Client: Which surface of the target, a DUF4440 domain-containing protein from Bacteroidota, does this antibody Fv cover?

Target: MKDQIMTNKQQIELVMTAFVKAGDNSDINLLDVVLHEDFRVTSNRFMGTSGVTVIDKKQYIANVRKGVFGGIPRKMKIESINYCESIANVTLRLESAENHFVSYNSLFLDFDNRWKLIHNLAVVNAK

Starting Fv: VH: EVQLVQSGAEVKKPGSSVKVSCKASGGFFRVEGISWVRQAPGQGLEWMGGIIVKYGIANYAQKFQGRVTITADESTSTAYMELSSLRSEDTAVYYCARELVQALILDSWGQGTLVTVSS VL: NFMLTQPHSVSESPGKTVTISCTRSSGSFRNHRVYWYQQRPGSAPTTVIYRDNKRFSGVPDRFSGSIDSSSNSASLTISGLKTEDEADYYCQSADGSGNILVFGGGTKLTVL

The predicted pose of the binder on its target:
Amino acid sequence: MKDQIMTNKQQIELVMTAFVKAGDNSDINLLDVVLHEDFRVTSNRFMGTSGVTVIDKKQYIANVRKGVFGGIPRKMKIESINYCESIANVTLRLESAENHFVSYNSLFLDFDNRWKLIHNLAVVNAK
Amino acid sequence: EVQLVQSGAEVKKPGSSVKVSCKASGGFFRVEGISWVRQAPGQGLEWMGGIIVKYGIANYAQKFQGRVTITADESTSTAYMELSSLRSEDTAVYYCARELVQALILDSWGQGTLVTVSS
Amino acid sequence: NFMLTQPHSVSESPGKTVTISCTRSSGSFRNHRVYWYQQRPGSAPTTVIYRDNKRFSGVPDRFSGSIDSSSNSASLTISGLKTEDEADYYCQSADGSGNILVFGGGTKLTVL
């Protein structure tokens, strides 16, 4: 029982689920360990506004800590997982009481052999 | 904040089994790992095994393989460690701890459960 | 399989600096990370340093962690020692699969 216990797909699923639920529960420690140090969120036309917003890891964690992001339960559906060697993409749909979310997520297999979320490309729309 | 509360102390006879519980609150139990670590009197920390709750996947230190079983019940947010064929050298404090998502950190610890094995 | 080796005990005076070493018998700390835990008498362990050099929430700045790749060792350094730092300190790492965790034997820090 010393062999691998999770497939790459399972590890990627766990990272994505942990990312979403860490945000929902404001669990900063869990969030820090699933995000790559170079993590970015990029949002285009957030809530129908014009322009692009880019948030780095430090800013994202700060916004979750302050309650600006997260703290609200969301239902999640992983629509697809594709991976090749050390890179992966995940399409994610989320639903809160008031919003729909779609995101395209990029993950790296980091040098410690752990999958990390490195980029979240998202759109958020009111219901 | 994740909190882990363990079942109370137990006194057992050699050859019997013990099952220690660890109830979690304040997190999302399904995406967490739960590890079990014991500490014999005057000794260091010894990892026994752990479980990834979402997939029910458990791994055990070779020393305990065949004697330890680690399980989790999502409906009660409770993990269990059962150690069989007890010997006097199994007398120890048994801790549960949250392992964050393959990060290998034990970031929250239960209060410990003393198990005494005596004839 | 691998082992983590720590000195059995270290001691130092208040206000001084102490370093506790942890040597990994095989595999690189850079590829497996090191974690440090403090255990005061009668208490459960608490996390001090994670992922080599990051301080856990609430840990004072005088605690720091580092890796020396050439000797495959990790260090926990405590500067400005205080009497409340008297405790047992454990390093921890994982095997190549990440499924098996291993603790060092522990180091008793005495502050005199």

Consultant: It covers a largely helical face running from Q10 to V34, plus the N-terminal loop and the strands and turn from D110 to K116. Binder residues carry HC or LC for heavy or light chain, and unmarked residues are the target's. Numbering is sequential along each chain. Structures and outcomes alike come from computation, not from an assay.

Client: HC L100, in CDR-H3, rests against target N29, L30 and V33. Does HC L100F render the binder less effective?

Consultant: Yes, it is predicted to be less effective. Phenylalanine keeps only the L30 contact, and several contacts shift elsewhere. A flat ring probably fits this patch less well than branched leucine.

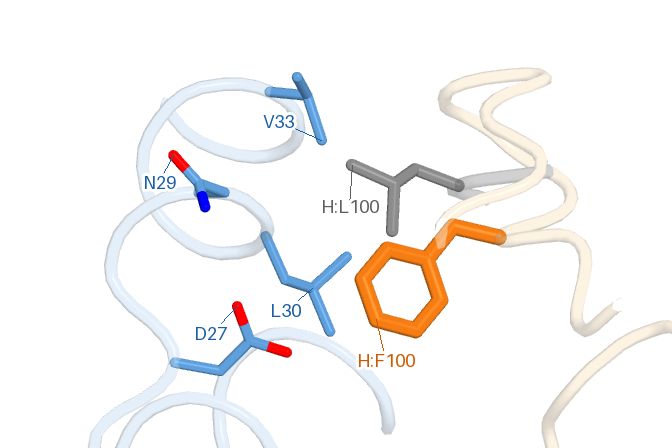
HC L100F, with the old side chain in gray, the new one in orange, and target D27, N29, L30 and V33 in blue. Each close-up shows one of several predicted models, with close polar atoms joined by dashes; the description keeps to bonds found in a majority of the models.

Client: HC I57, in CDR-H2, touches target M6. What happens to binding if we go with HC I57V?

Consultant: Predicted binding gets weaker, so isoleucine stays. The smaller valine still meets M6 and also touches Q4, so the contacts don't explain the loss.

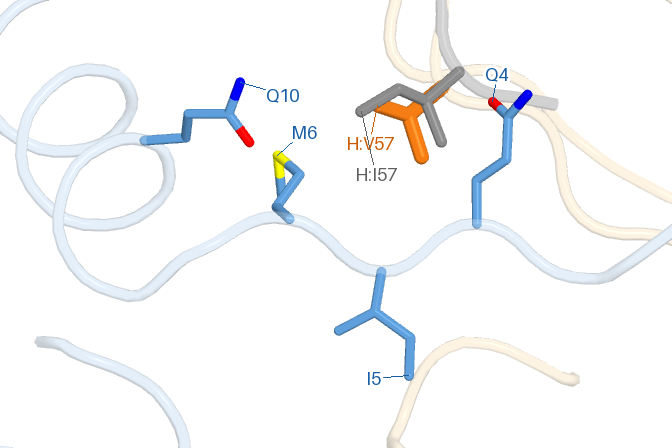
HC I57V beside target Q4, I5, M6 and Q10.

Client: LC N99, in CDR-L3, only grazes target D3, Q4 and I5. Should I worry that LC N99R might wreck binding?

Consultant: No, it is expected to enhance it. Arginine lies against Q4 and I5, while HC Q102 gains hydrogen bonds to Q11 and the W115 backbone. The longer side chain probably reaches the N-terminal loop more easily. This mutant becomes the current lead.

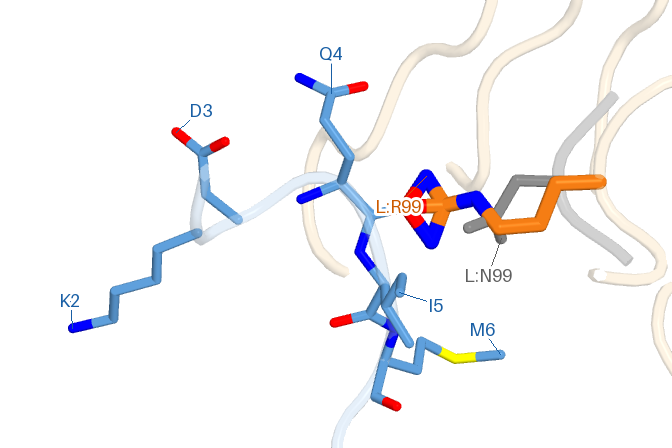
LC N99R beside target K2, D3, Q4, I5 and M6.

Client: Back to HC L100, on target N29, L30 and V33. Does HC L100D favour binding or disfavour it?

Consultant: It strongly disfavours it in the prediction. Aspartate only brushes L30, and HC V31 and HC K54 lose contact with L14. A short, charged side chain is probably a poor partner for this largely hydrophobic patch.

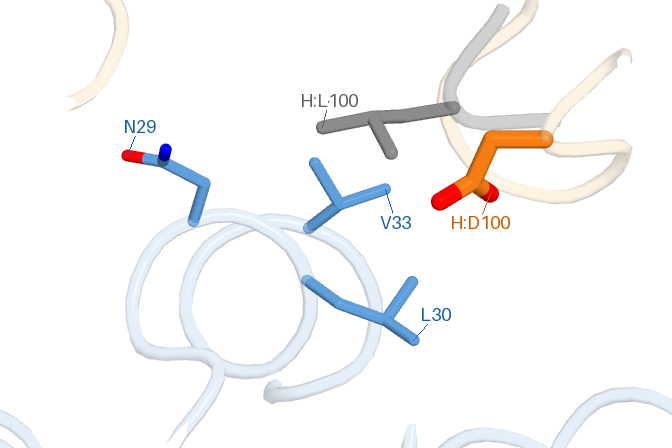
HC L100D beside target N29, L30 and V33.

Client: HC L104, in CDR-H3, leans on target R114. Does HC L104T make the binder less effective?

Consultant: No, it is modelled as about equally effective, and the current lead stands. Threonine hardly reaches R114, but the HC V101 backbone gains a hydrogen bond to that residue, while HC Q102 loses its bond to Q11. The leucine contact seems to contribute little.

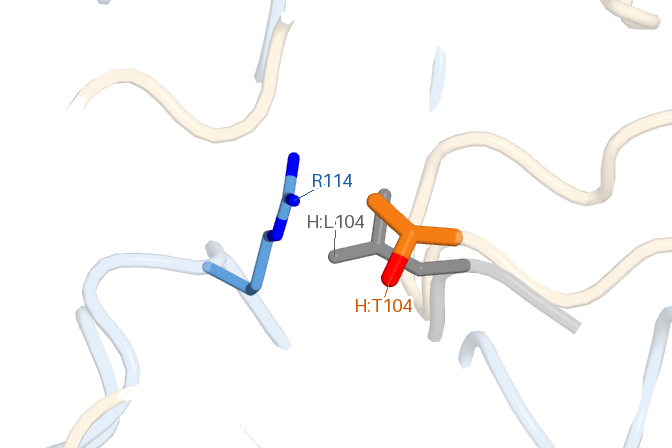
HC L104T beside target R114.

Client: HC Y55, in CDR-H2, sits against target M6 and Q10, with hydrogen bonds to E13 and the Q10 backbone. What happens with HC Y55H?

Consultant: Computed binding weakens. Histidine preserves those contacts except the bond to E13, which suggests that the longer reach of the tyrosine hydroxyl matters.

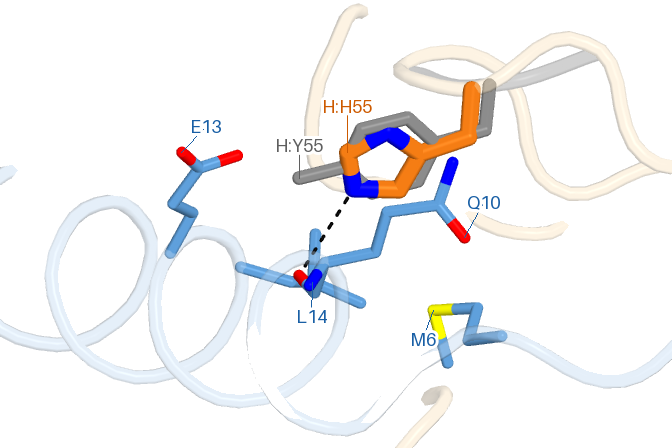
HC Y55H beside target M6, Q10, E13 and L14.

Client: LC R99 now lies along target Q4 and I5. I'm worried LC R99Q might damage binding. Should I be?

Consultant: Yes, binding is predicted to worsen. Glutamine keeps only I5, and the hydrogen bonds from HC Q102 to Q11 and from HC D107 to N29 disappear. With both neutral amides behind it, arginine probably benefits from its length, its charge near D3, or both.

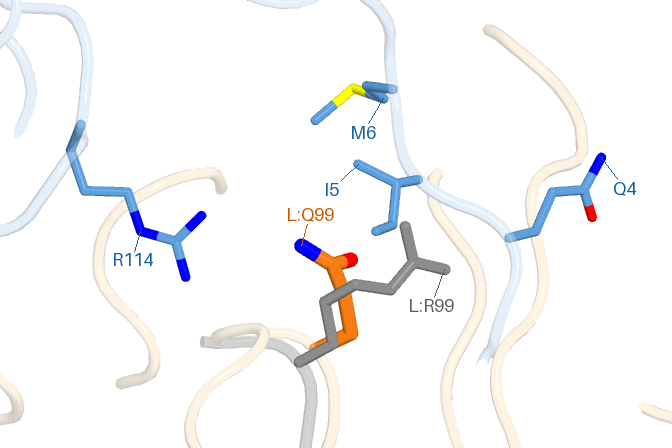
LC R99Q beside target Q4, I5, M6 and R114.

Client: HC Q102, in CDR-H3, contacts target Q11, V15, V33 and V34, and hydrogen-bonds to Q11 and the W115 backbone. Is HC Q102I favourable or unfavourable?

Consultant: Very unfavourable for predicted binding. Isoleucine touches just V15 and K116, and HC D107 loses its bond to N29. A hydrocarbon side chain cannot replace glutamine's hydrogen bonds, and in this mutant its packing apparently fails to compensate.

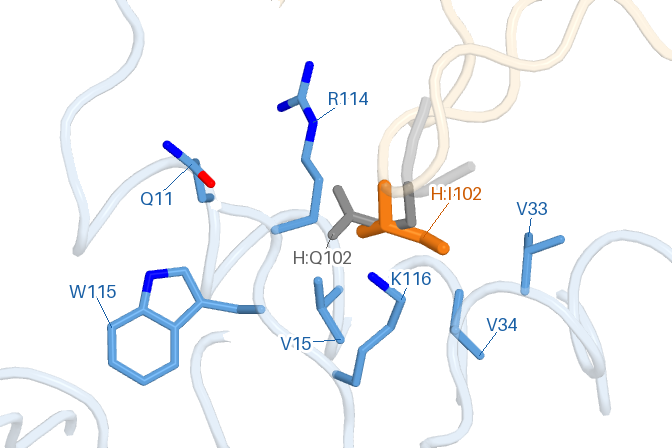
HC Q102I among target Q11, V15, V33, V34, W115 and K116.

Client: HC K54, in CDR-H2, rests on target L14. Does HC K54M leave the binder less effective?

Consultant: No, it is predicted to be more effective. Methionine meets both E13 and L14, although HC V31 loses touch with L14. An uncharged, flexible chain probably suits the target leucine better than lysine does. The substitution joins LC N99R in the current lead.

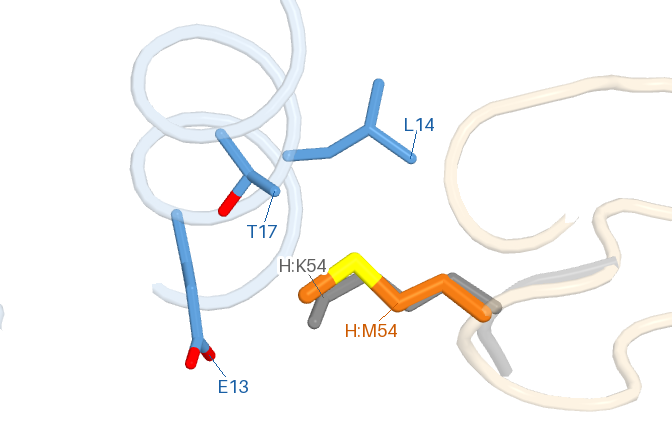
HC K54M beside target E13, L14 and T17.

Client: HC L100 still covers target N29, L30 and V33. What happens if we choose HC L100Y?

Consultant: Modelled binding gets much weaker. Tyrosine retains those contacts and adds a hydrogen bond to D27, but the bonds from HC Q102 to W115 and from HC D107 to N29 go, as does a salt bridge from LC R51 to D112. The bulky ring may unsettle the surrounding interface.

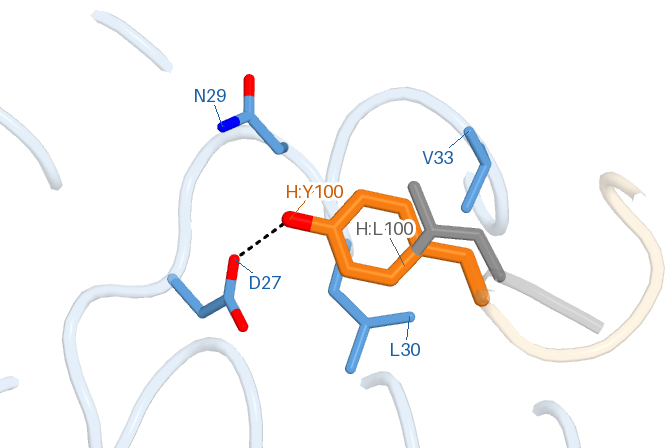
HC L100Y beside target D27, N29, L30 and V33.

Client: HC G27, in CDR-H1, skims target N25. Should I be concerned about HC G27Q?

Consultant: Yes, binding is predicted to worsen sharply. Glutamine also just skims N25, so the contacts offer no explanation. Perhaps the loop needs a backbone shape that glycine adopts more readily.

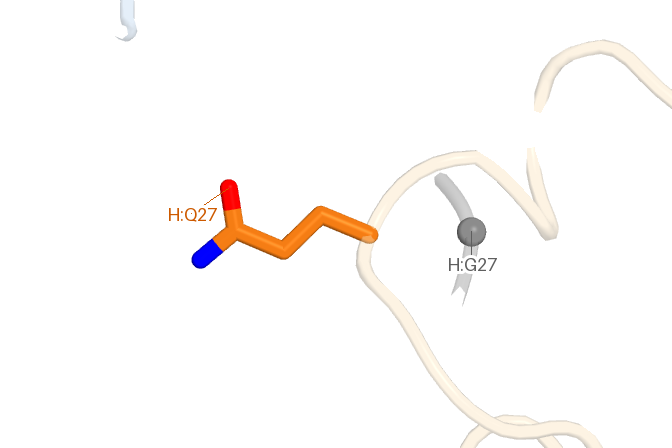
HC G27Q, with the old binder laid onto the new pose and no target residue near enough to draw.

Client: LC Y50, a framework residue, hydrogen-bonds to target D32. Does LC Y50M favour binding or disfavour it?

Consultant: It favours it, by prediction, and enters the current lead. Methionine makes only glancing contact with N29, D32 and V33. Elsewhere, LC R33 gains a salt bridge to D110 and contact with F111, and HC Y55 reaches L14. LC R51 moves away from the like-charged K116, though its bridge to D112 is lost, as is that of LC K54 to E37. The benefit may come from letting these neighbours resettle.

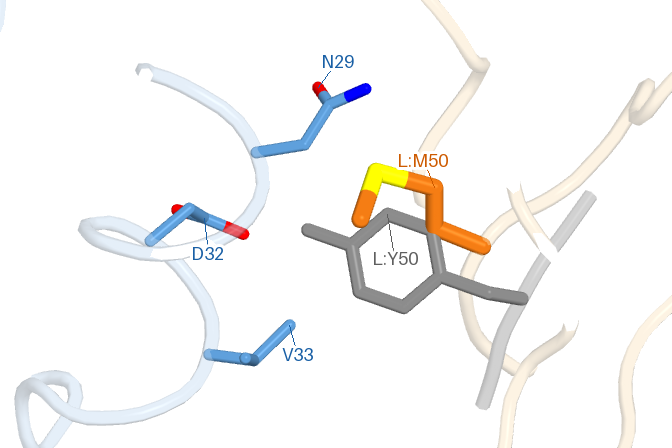
LC Y50M beside target N29, D32 and V33.

Client: HC R98, in CDR-H3, forms a salt bridge with target D27. Does HC R98K render the binder less effective?

Consultant: Yes, far less effective in the prediction. Lysine keeps the positive charge but scarcely reaches D27, and the bridge is lost. The pairing probably depends on arginine's longer reach and broad guanidinium group.

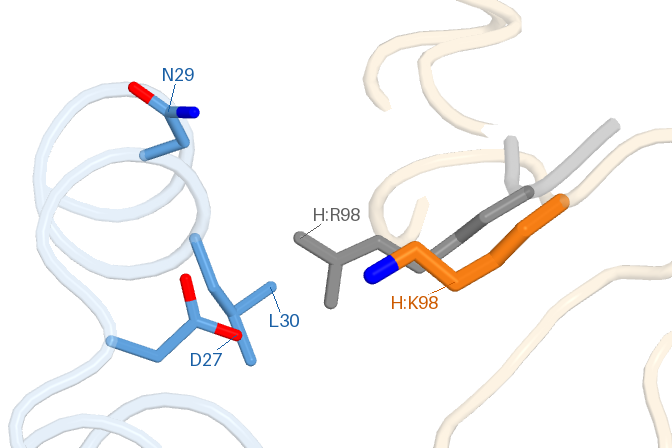
HC R98K beside target D27, N29 and L30.

Client: HC I57 now touches target Q4 and M6. What does HC I57L do to binding?

Consultant: Nothing really; predicted binding is roughly unchanged, and isoleucine stays. Leucine holds M6 but not Q4, and LC R99 loses its packing and salt bridge with D3. Since the smaller valine fares worse, side-chain size may matter more here than branching.

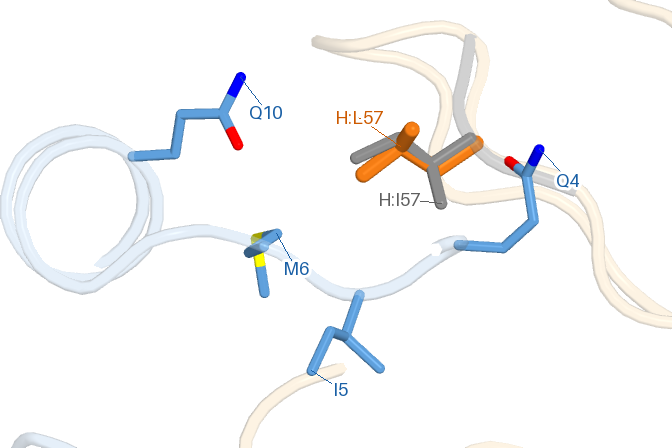
HC I57L beside target Q4, I5, M6 and Q10.

Client: In the current lead, HC Q102 contacts target Q11, V15, R114 and K116, still bonding to Q11 and the W115 backbone. Should I worry about HC Q102I in this background?

Consultant: No, it seems to leave predicted binding alone, and glutamine is retained. Isoleucine gives up those hydrogen bonds but nestles against Q11, L14, V15, V34 and K116, and its backbone bonds to R114. This broader packing may supply the compensation missing before HC K54M + LC Y50M.

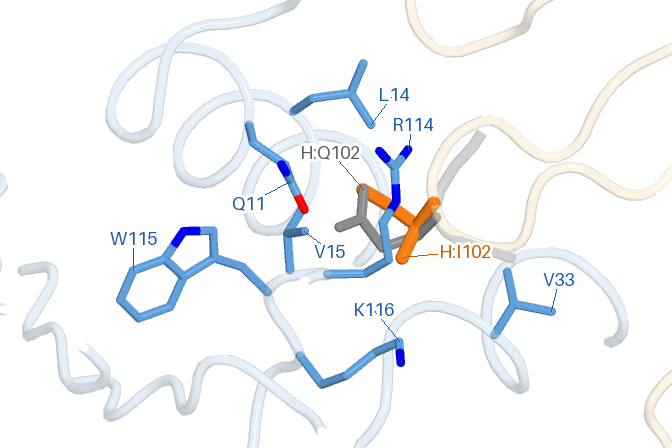
HC Q102I among target Q11, L14, V15, R114, W115 and K116.

Client: Which design comes out best overall?

Consultant: The one with HC K54M + LC Y50M + LC N99R. It is predicted to bind far better than the start, and its interface is modelled with confidence.

Final Fv: VH: EVQLVQSGAEVKKPGSSVKVSCKASGGFFRVEGISWVRQAPGQGLEWMGGIIVMYGIANYAQKFQGRVTITADESTSTAYMELSSLRSEDTAVYYCARELVQALILDSWGQGTLVTVSS VL: NFMLTQPHSVSESPGKTVTISCTRSSGSFRNHRVYWYQQRPGSAPTTVIMRDNKRFSGVPDRFSGSIDSSSNSASLTISGLKTEDEADYYCQSADGSGRILVFGGGTKLTVL

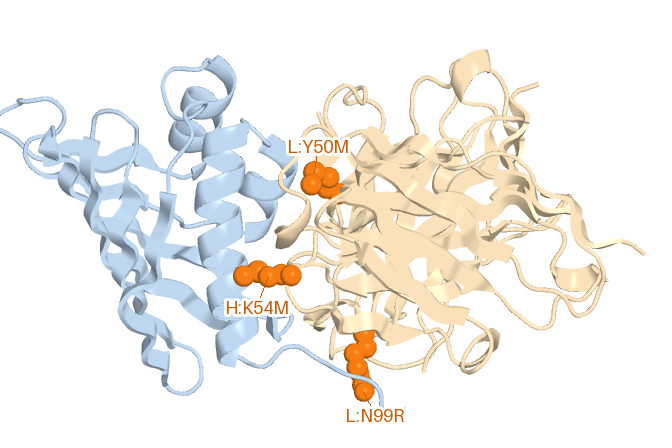
The whole final complex, with the target pale blue, the binder pale orange and the side chains that differ from the start as orange spheres.

Client: So what does this target want from a binder?

Consultant: In CDR-H3, the predictions favour arginine at HC 98 to pair with target D27, and leucine at HC 100 to cover N29, L30 and V33. Glutamine at HC 102, bonding to Q11 and W115, is the safer choice, because isoleucine matches it in only one of two backgrounds.

In CDR-H2, they favour methionine at HC 54 against L14, tyrosine at HC 55 reaching E13, and isoleucine or leucine at HC 57 on M6. The light chain does best with arginine at LC 99 along the target's N-terminal loop, and methionine over tyrosine at LC 50. HC 104 accepts either leucine or threonine.

The predictions argue against aromatic or acidic side chains at HC 100, glutamine in place of HC G27, and shorter look-alikes such as HC R98K, HC Y55H and HC I57V. They also favour judging the whole interface over any single hydrogen bond, since HC L100Y gains one and falls far behind, while LC Y50M gives one up and moves ahead.